Worked problems in binder design: a three-helix-scale minibinder against a ROK family protein

The target is a ROK family protein from Bifidobacterium, and the sequence shown may be only one domain of it. The binder is a minibinder of 63 residues. Every structure and every binding effect described here is a computed prediction, not a laboratory measurement.

Target sequence: LEPNASFIYLSTDVGIGGAVVRGGHVEIGDHGFGGELGHVSVELRGPVCRCGRRGCLETYAGRRAMVESAGIASGSAAARRESINELIERWRDGDVKAAAVVDKAIEAMVSAIASAINICDVDTVMLGGVWSQFGPEIASHMQGMMRRQVLGYPEVRAKVLMADVTSKPALIGSAAIGLRRFIDNPMRFVSTD
Starting binder sequence: PDLRRLRQLALDQIVASDYTERDVALLFEGVMRVVGRHMGNDEATGEQLFAEAMAEFERLRNA

Structure prediction before any mutation:
């Protein structure tokens, strides 16, 4: 990792976590909400999000959202890390409903990522979370889908990579997300977790 | 306490360092302990909290 590297980190876990790193500096924002790409709306009339908006990326591409949309589980069961395994298995087997859910999640990811690139003027994106389990080509597939959606194409080309969990970008991205969750609600981590 | 400033300082430290995954986990632990000690202390600055978190981190890493 170059000390002054720029990238967007975007991870699907229960929901969507994000971080923007510019010139080696994590941009946390004036109120701590820098990089909250899970709450970029990709569908004006989409599902109601728990944040109060409609159509947030998270409502399409979070683990809970995908698992619930596929009819596999709901509530706390859908939030469990293992819940995505059934979706992936059905998706690999060609289940029509699973395919539709995953396709929509990918479309939502592409839309939100392209928007983030255009706003932040950072063309490198590191994907984390469940996306590595969908196969080695998922990042390049998303990259191909968005190519003309990036301003400045063809001179500016999105680069979408699966984050290696041992790499510096993954470490920085996951730390940014984790520290925000802890600092926003520290009593949750002190009393029970 | 100024938790946003603490977060930024911790992230800047991670970026500037050669920390391993274990080091980052220990820094999180240090941050958690310091935040716990300062719950209700509106005068604690992010810089103060970070200095304390680094001290905790070093103790944990050297233990």
């Amino acid at each position: 990792l170059e000390p002054n590297a720029s990238f967007i980190y975007l991870s699907t876990d229960v929901g969507i976590g994000g971080a923007v790193v510019r010139g080696g500096h994590v941009e946390i924002g004036d109120h701590g909400f820098g990089g909250e790409l899970g709450h970029v709306s990709v569908e004006l009339r989409g599902p109601v999000c728990r944040c109060g908006r409609r159509g947030c990326l998270e409502t399409y591409a979070g683990r809970r959202a995908m698992v619930e949309s596929a009819g596999i589980a709901s509530g706390s069961a859908a939030a469990r890390r293992e819940s995505i395994n059934e979706l992936i298995e059905r998706w690999r087997d060609g289940d029509v409903k699973a395919a539709a859910v995953v396709d929509k999640a990918i479309e939502a990811m592409v839309s939100a990522i392209a928007s983030a690139i255009n706003i932040c003027d950072v063309d490198t994106v590191m994907l984390g979370g469940v996306w590595s389990q969908f196969g080695p080509e998922i990042a390049s597939h998303m990259q191909g889908m968005m190519r003309r959606q990036v301003l400045g194409y063809p001179e500016v080309r999105a680069k979408v990579l699966m984050a290696d969990v041992t790499s510096k970008p993954a470490l920085i991205g996951s730390a940014a997300i984790g520290l925000r969750r802890f600092i926003d609600n520290p009593m949750r981590f002190v009393s029970t977790d | 306490p100024d938790l946003r400033r603490l977060r930024q300082l911790a992230l800047d430290q991670i970026v500037a360092s050669d920390y391993t995954e274990r080091d980052v986990a220990l820094l999180f632990e240090g941050v958690m302990r310091v935040v716990g000690r300062h719950m209700g202390n509106d005068e604690a600055t992010g810089e103060q909290l970070f200095a304390e978190a680094m001290a905790e981190f070093e103790r944990l890493r050297n233990a």

The starting design lays two helices against the target. On helix 1, the binder's Leu3, Arg7, Leu11 and Val15 meet a mostly greasy surface that includes the target's Ile183, Leu179, Ala176 and Ile172. Arg4, Gln8 and Asp12 reach polar groups in the target's loop from Gly24 to Gly32, and the backbones of Ile14, Val15 and Ser17 hydrogen-bond to the target's Lys168. On helix 2, Val24, Phe28, Val31, Met32 and Val35 cover the target's Leu171, Leu179 and Phe182, while Met39 in the following loop touches Pro186 and Met187. Each mutant below carries one mutation and is compared with the reference, the best design so far.

1. The mutation I14D puts a negatively charged side chain in place of a greasy one on helix 1 of the binder. Does the complex tolerate it?
Result: No; predicted affinity falls sharply, and the reference stays the starting design. Ile14 hydrogen-bonds to the target's Lys168 through its backbone. The Asp14 mutant has no reliable predicted pose, so its contacts cannot be read. A likely factor is the cost of placing a charge where a greasy side chain was.

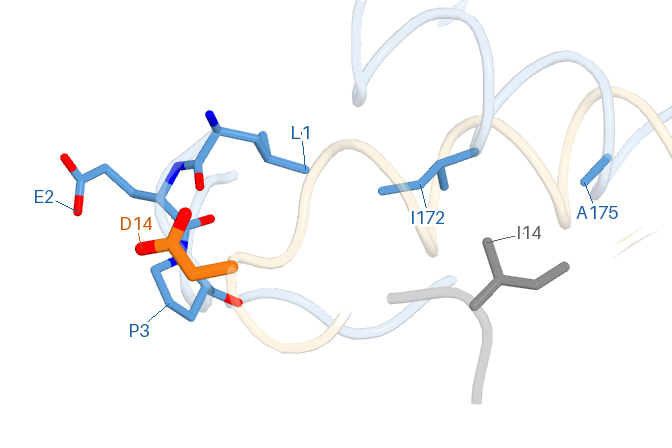
Binder mutation I14D, old side chain gray and new one orange, laid onto the earlier design's pose near the target's Ile172 and Ala175 in blue. These views use one predicted model apiece and draw its polar contacts as dashes; only those that persist from model to model count as bonds in the text.

2. On helix 2, F28R exchanges a large aromatic side chain for a long, positively charged one. What is the effect?
Result: Hardly any; predicted affinity stays about level, and the reference is unchanged. Phe28 touches the target's Ala175, Gly178 and Leu179, whereas Arg28 keeps only Leu179. Elsewhere, the binder's Arg4 moves its contacts from the target's His31 to Asp30 and Ile28. Perhaps the long arginine chain covers enough of Leu179 to offset the lost ring.

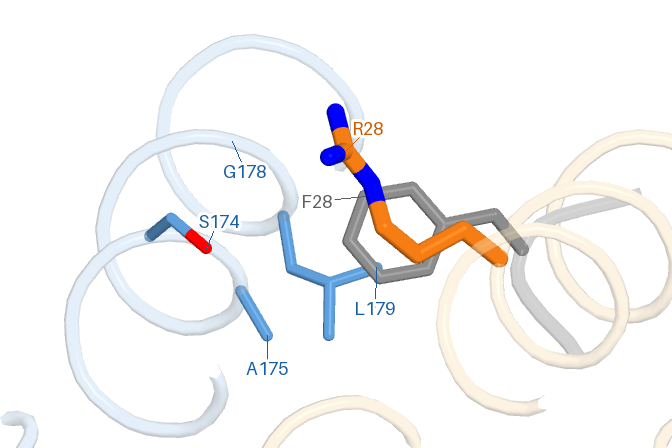
Binder mutation F28R beside the target's Ala175, Gly178 and Leu179.

3. D12S, on helix 1, replaces a charged side chain with a small, neutral polar one. Can serine do the same job?
Result: It cannot, by this prediction; the mutation is predicted to destabilize the complex plainly, and the reference stands. Asp12 hydrogen-bonds to the target's His25, but Ser12 makes no lasting contact. The binder's Gln8 also loses His25 and its hydrogen bond to the backbone of the target's Val26. Serine is probably too short, and lacks the charge, to hold His25.

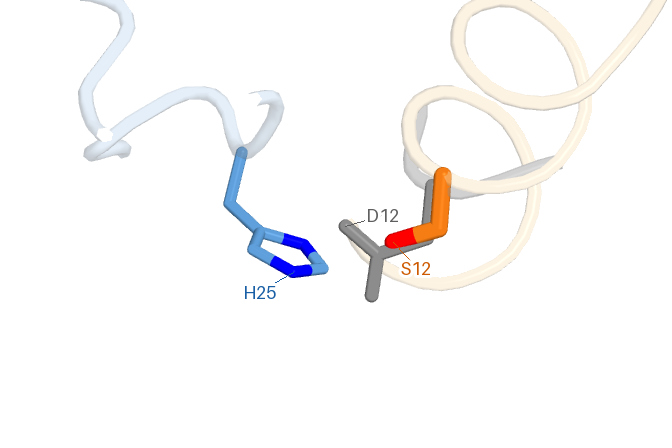
Binder mutation D12S beside the target's His25.

4. Near the start of helix 1, L3H trades a greasy side chain for a polar aromatic one. Does affinity shift?
Result: Not noticeably; the mutant is predicted to bind about as well as the reference, which is kept. Both Leu3 and His3 rest against the target's Ile183. Around them, the binder's Arg4 swaps a hydrogen bond to the backbone of His31 for one to that of Asp30, Arg7 gains Gly32 but loses its bond to the Ala176 backbone, and Val24 loses Leu171. Histidine is apparently still of a size that can cover Ile183.

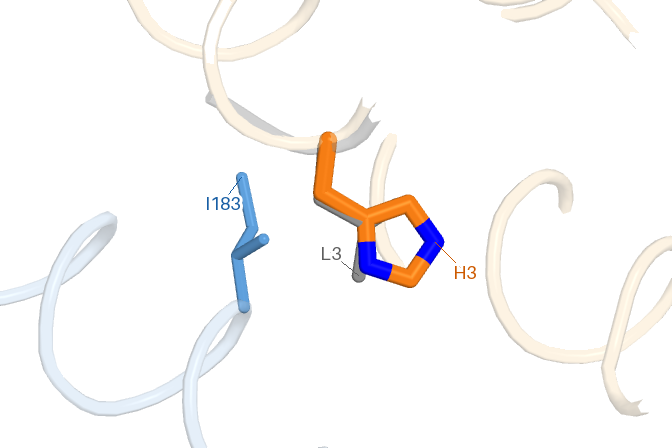
Binder mutation L3H beside the target's Ile183.

5. P1M changes the first residue of the binder, in a loop ahead of helix 1. Can a mutation here matter?
Result: Yes; predicted affinity rises plainly, and the P1M mutant becomes the reference. Neither Pro1 nor Met1 has a lasting contact with the target. The one listed change is a new hydrogen bond from the binder's Arg4 to the backbone of the target's Asp30. That may contribute, but the contacts do not really explain the gain.

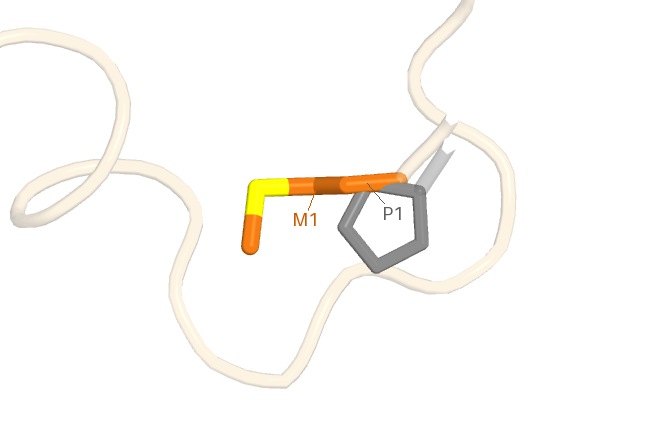
Binder mutation P1M, with no target residue close enough to be drawn.

6. V24I adds a single carbon to a greasy side chain on helix 2. Does the extra bulk help?
Result: The mutation is predicted to destabilize the complex, by a plain margin, so the reference remains the P1M mutant. Valine and isoleucine both lie against the target's Leu171, and no other contact changes. The contacts therefore leave the loss unexplained, though the slightly larger side chain may fit less well.

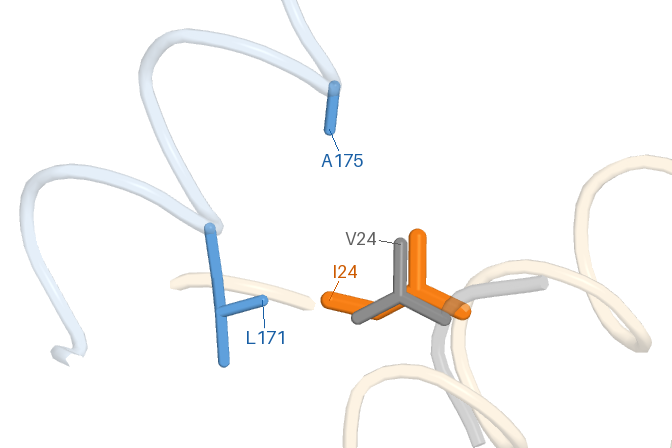
Binder mutation V24I beside the target's Leu171 and Ala175.

7. V31L is another small enlargement of a greasy side chain on helix 2. Does it behave like the last one?
Result: It goes the other way; predicted affinity rises plainly, and the reference now carries P1M and V31L. Val31 sits against the target's Phe182, while Leu31 only grazes Phe182 and Leu179. Since the direct contact looks lighter, not stronger, the interface does not show where the gain comes from.

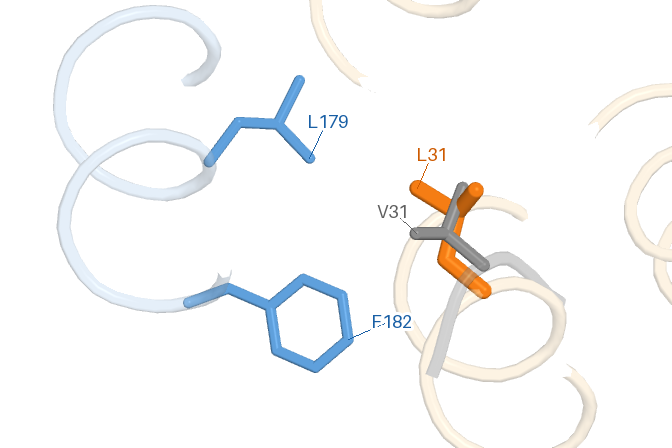
Binder mutation V31L beside the target's Leu179 and Phe182.

8. L3F returns to position 3 on helix 1, this time with a bulky, greasy aromatic ring. Is more surface better?
Result: Far from it; predicted affinity drops steeply, and the reference is retained. Phe3 still touches the target's Ile183, as Leu3 does. However, the binder's Arg4 loses its hydrogen bond to the backbone of His31, and Arg7 lies close to the target's Arg180, which has the same charge. The ring is probably too large here, being bigger than either leucine or the tolerated histidine.

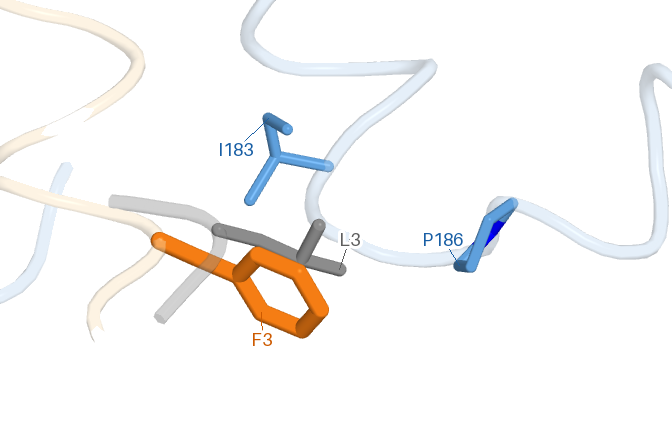
Binder mutation L3F beside the target's Ile183 and Pro186.

9. R7E reverses the charge of a side chain in the middle of the helix 1 contact face. Does the target accept it?
Result: The swap is predicted to stabilize the complex plainly, and the reference now carries P1M, V31L and R7E. Arg7 touches the target's Ile28, Leu179, Arg180 and Ile183 and hydrogen-bonds to the backbones of Gly32 and Ala176. Glu7 gives up those bonds but keeps Ile28, Leu179 and Ile183. The binder's Arg4 also gains Gly32 and a salt bridge with Asp184, while losing its bond to Asp30. Removing a positive charge from beside Arg180 is a likely reason.

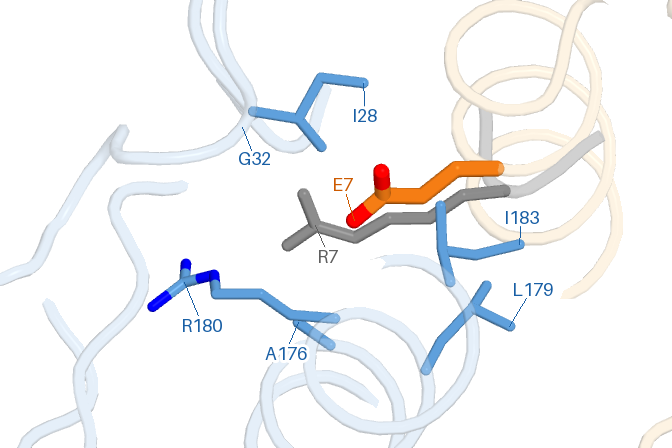
Binder mutation R7E beside the target's Ile28, Leu179, Arg180 and Ile183.

10. L11V shortens a greasy side chain at the center of helix 1. Is the smaller one sufficient?
Result: It falls short; predicted affinity falls plainly, and the reference is unchanged. Leu11 touches the target's Val26, Ala175, Ala176 and Leu179, but Val11 keeps only Val26 and Ala176. The binder's Ala10 picks up Leu179 and Arg4 picks up Ile28, while Asp12 loses its hydrogen bond to His25. Valine is probably too small to fill the space.

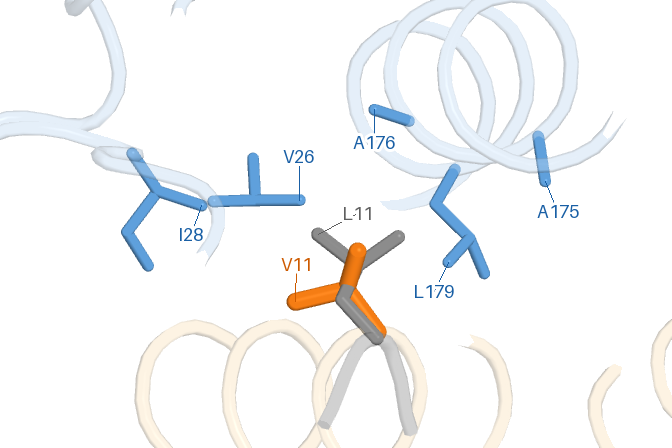
Binder mutation L11V beside the target's Val26, Ala175, Ala176 and Leu179.

11. E7I makes position 7 fully greasy, next to greasy target residues. Does that improve the match?
Result: Predicted affinity falls sharply instead, and Glu7 stays in the reference. Ile7 keeps the target's Leu179 and Ile183 and adds Phe182, but loses Ile28. Nearby, the binder's Leu3 loses Ile183, and Arg4 trades Gly32 and its salt bridge with Asp184 for a hydrogen bond to the Asp30 backbone. The added greasy contact seemingly does not repay the loss of a charged side chain.

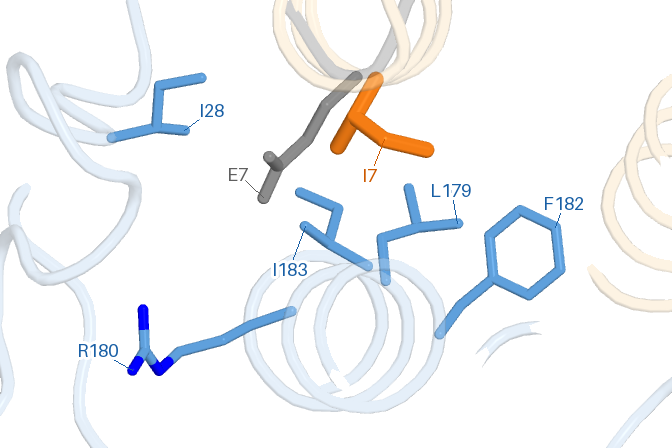
Binder mutation E7I beside the target's Ile28, Leu179, Phe182 and Ile183.

12. L11M puts a longer, still greasy side chain at position 11. Does the added reach pay?
Result: The mutant is predicted to bind plainly less well, so Leu11 remains. Met11 keeps all four of leucine's target contacts, with Val26, Ala175, Ala176 and Leu179, and adds Ile172. Contacts alone would not suggest a loss; the longer side chain may simply suit the space less well.

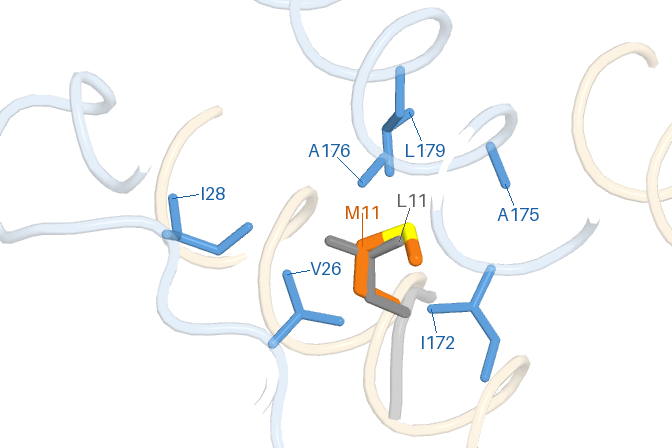
Binder mutation L11M beside the target's Val26, Ile172, Ala175, Ala176 and Leu179.

13. L11F tries an aromatic ring at the same place. Is there room?
Result: Apparently not; the mutation is predicted to destabilize the complex severely, and the reference holds. Phe11 retains leucine's four target contacts and gains Ile28, so touching more residues does not mean a better fit. The ring's bulk is the likely problem.

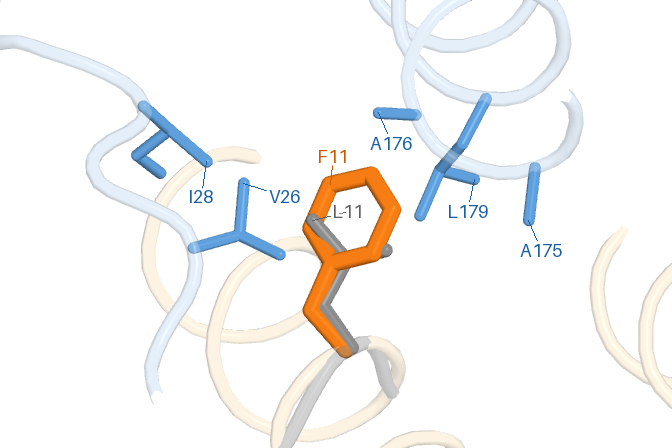
Binder mutation L11F beside the target's Val26, Ile28, Ala175, Ala176 and Leu179.

14. L11I keeps the same atoms as leucine but branches them differently. Does shape alone matter?
Result: It seems to; predicted affinity falls plainly, and the reference keeps leucine. Ile11 touches the same four target residues. The binder's Ala10 gains Leu179, but Asp12 loses its hydrogen bond to the target's His25. With size and greasiness matched, the different shape is the probable cause.

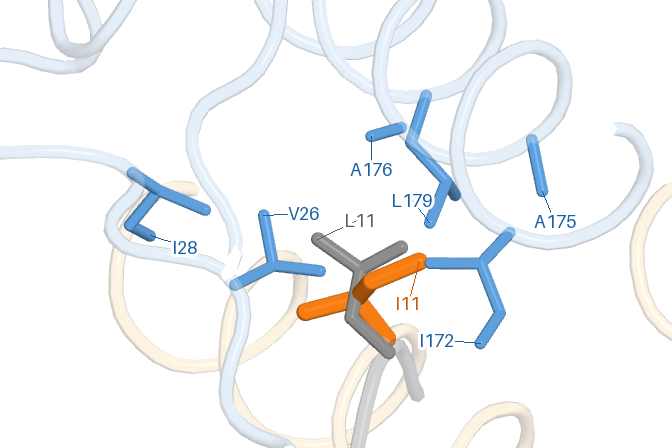
Binder mutation L11I beside the target's Val26, Ala175, Ala176 and Leu179.

15. L11K places a long, positively charged side chain at position 11. Can its reach make up for its charge?
Result: No; a steep fall in affinity is predicted, and the reference is kept. Lys11 touches the target's Val26, Ile28, Ala176 and Leu179 and hydrogen-bonds to the Ala176 backbone, but loses Ala175. The binder's Arg4 gives up its salt bridge with Asp184 and nears the like-charged Arg180, and Ile14 loses its backbone bond to Lys168. A charge among greasy neighbors is probably costly.

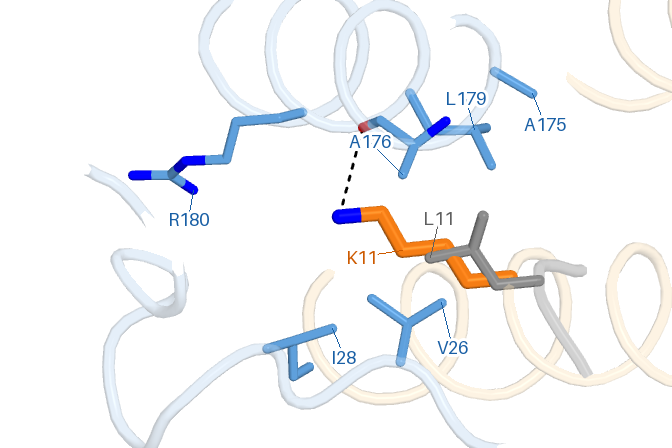
Binder mutation L11K beside the target's Val26, Ala175, Ala176, Leu179 and Arg180.

The best design overall is the mutant carrying P1M, V31L and R7E, with a predicted affinity far above that of the starting design.

Final binder sequence: MDLRRLEQLALDQIVASDYTERDVALLFEGLMRVVGRHMGNDEATGEQLFAEAMAEFERLRNA

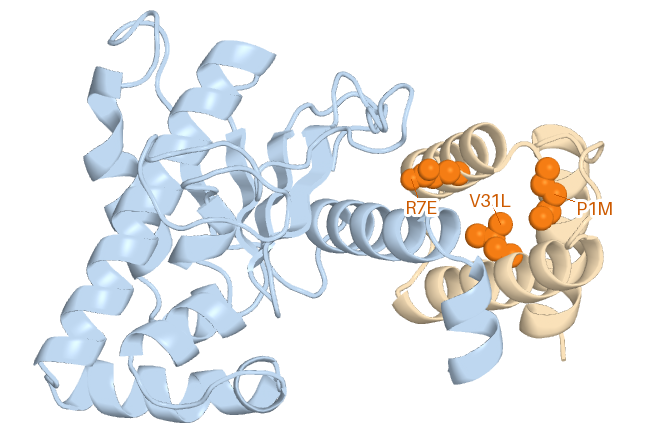
The whole final complex, with the target pale blue, the binder pale orange, and the side chains that differ from the start shown as orange spheres.

What does this target want from a binder? The predictions favor a greasy helix 1 core centered on Leu11, set against the target's Val26, Ala175, Ala176 and Leu179. Smaller, longer, aromatic, charged and differently branched replacements all lose there, so leucine is best left alone. At position 3, leucine or histidine serves against Ile183, but phenylalanine should be avoided. Position 7 favors a negative charge near the target's Arg180 over either arginine or isoleucine.

Around this core, the predictions favor Asp12 for His25, and Arg4 is worth preserving for its salt bridge with Asp184, though it was never itself mutated. Aspartate at position 14 is best avoided. On helix 2, valine suits position 24 better than isoleucine, while position 28 accepts phenylalanine or arginine about equally. Met1 and Leu31 are also favored, for reasons the contacts do not reveal. The broader lesson is that more contacts do not guarantee a better predicted binder: size, shape and charge must suit the site too.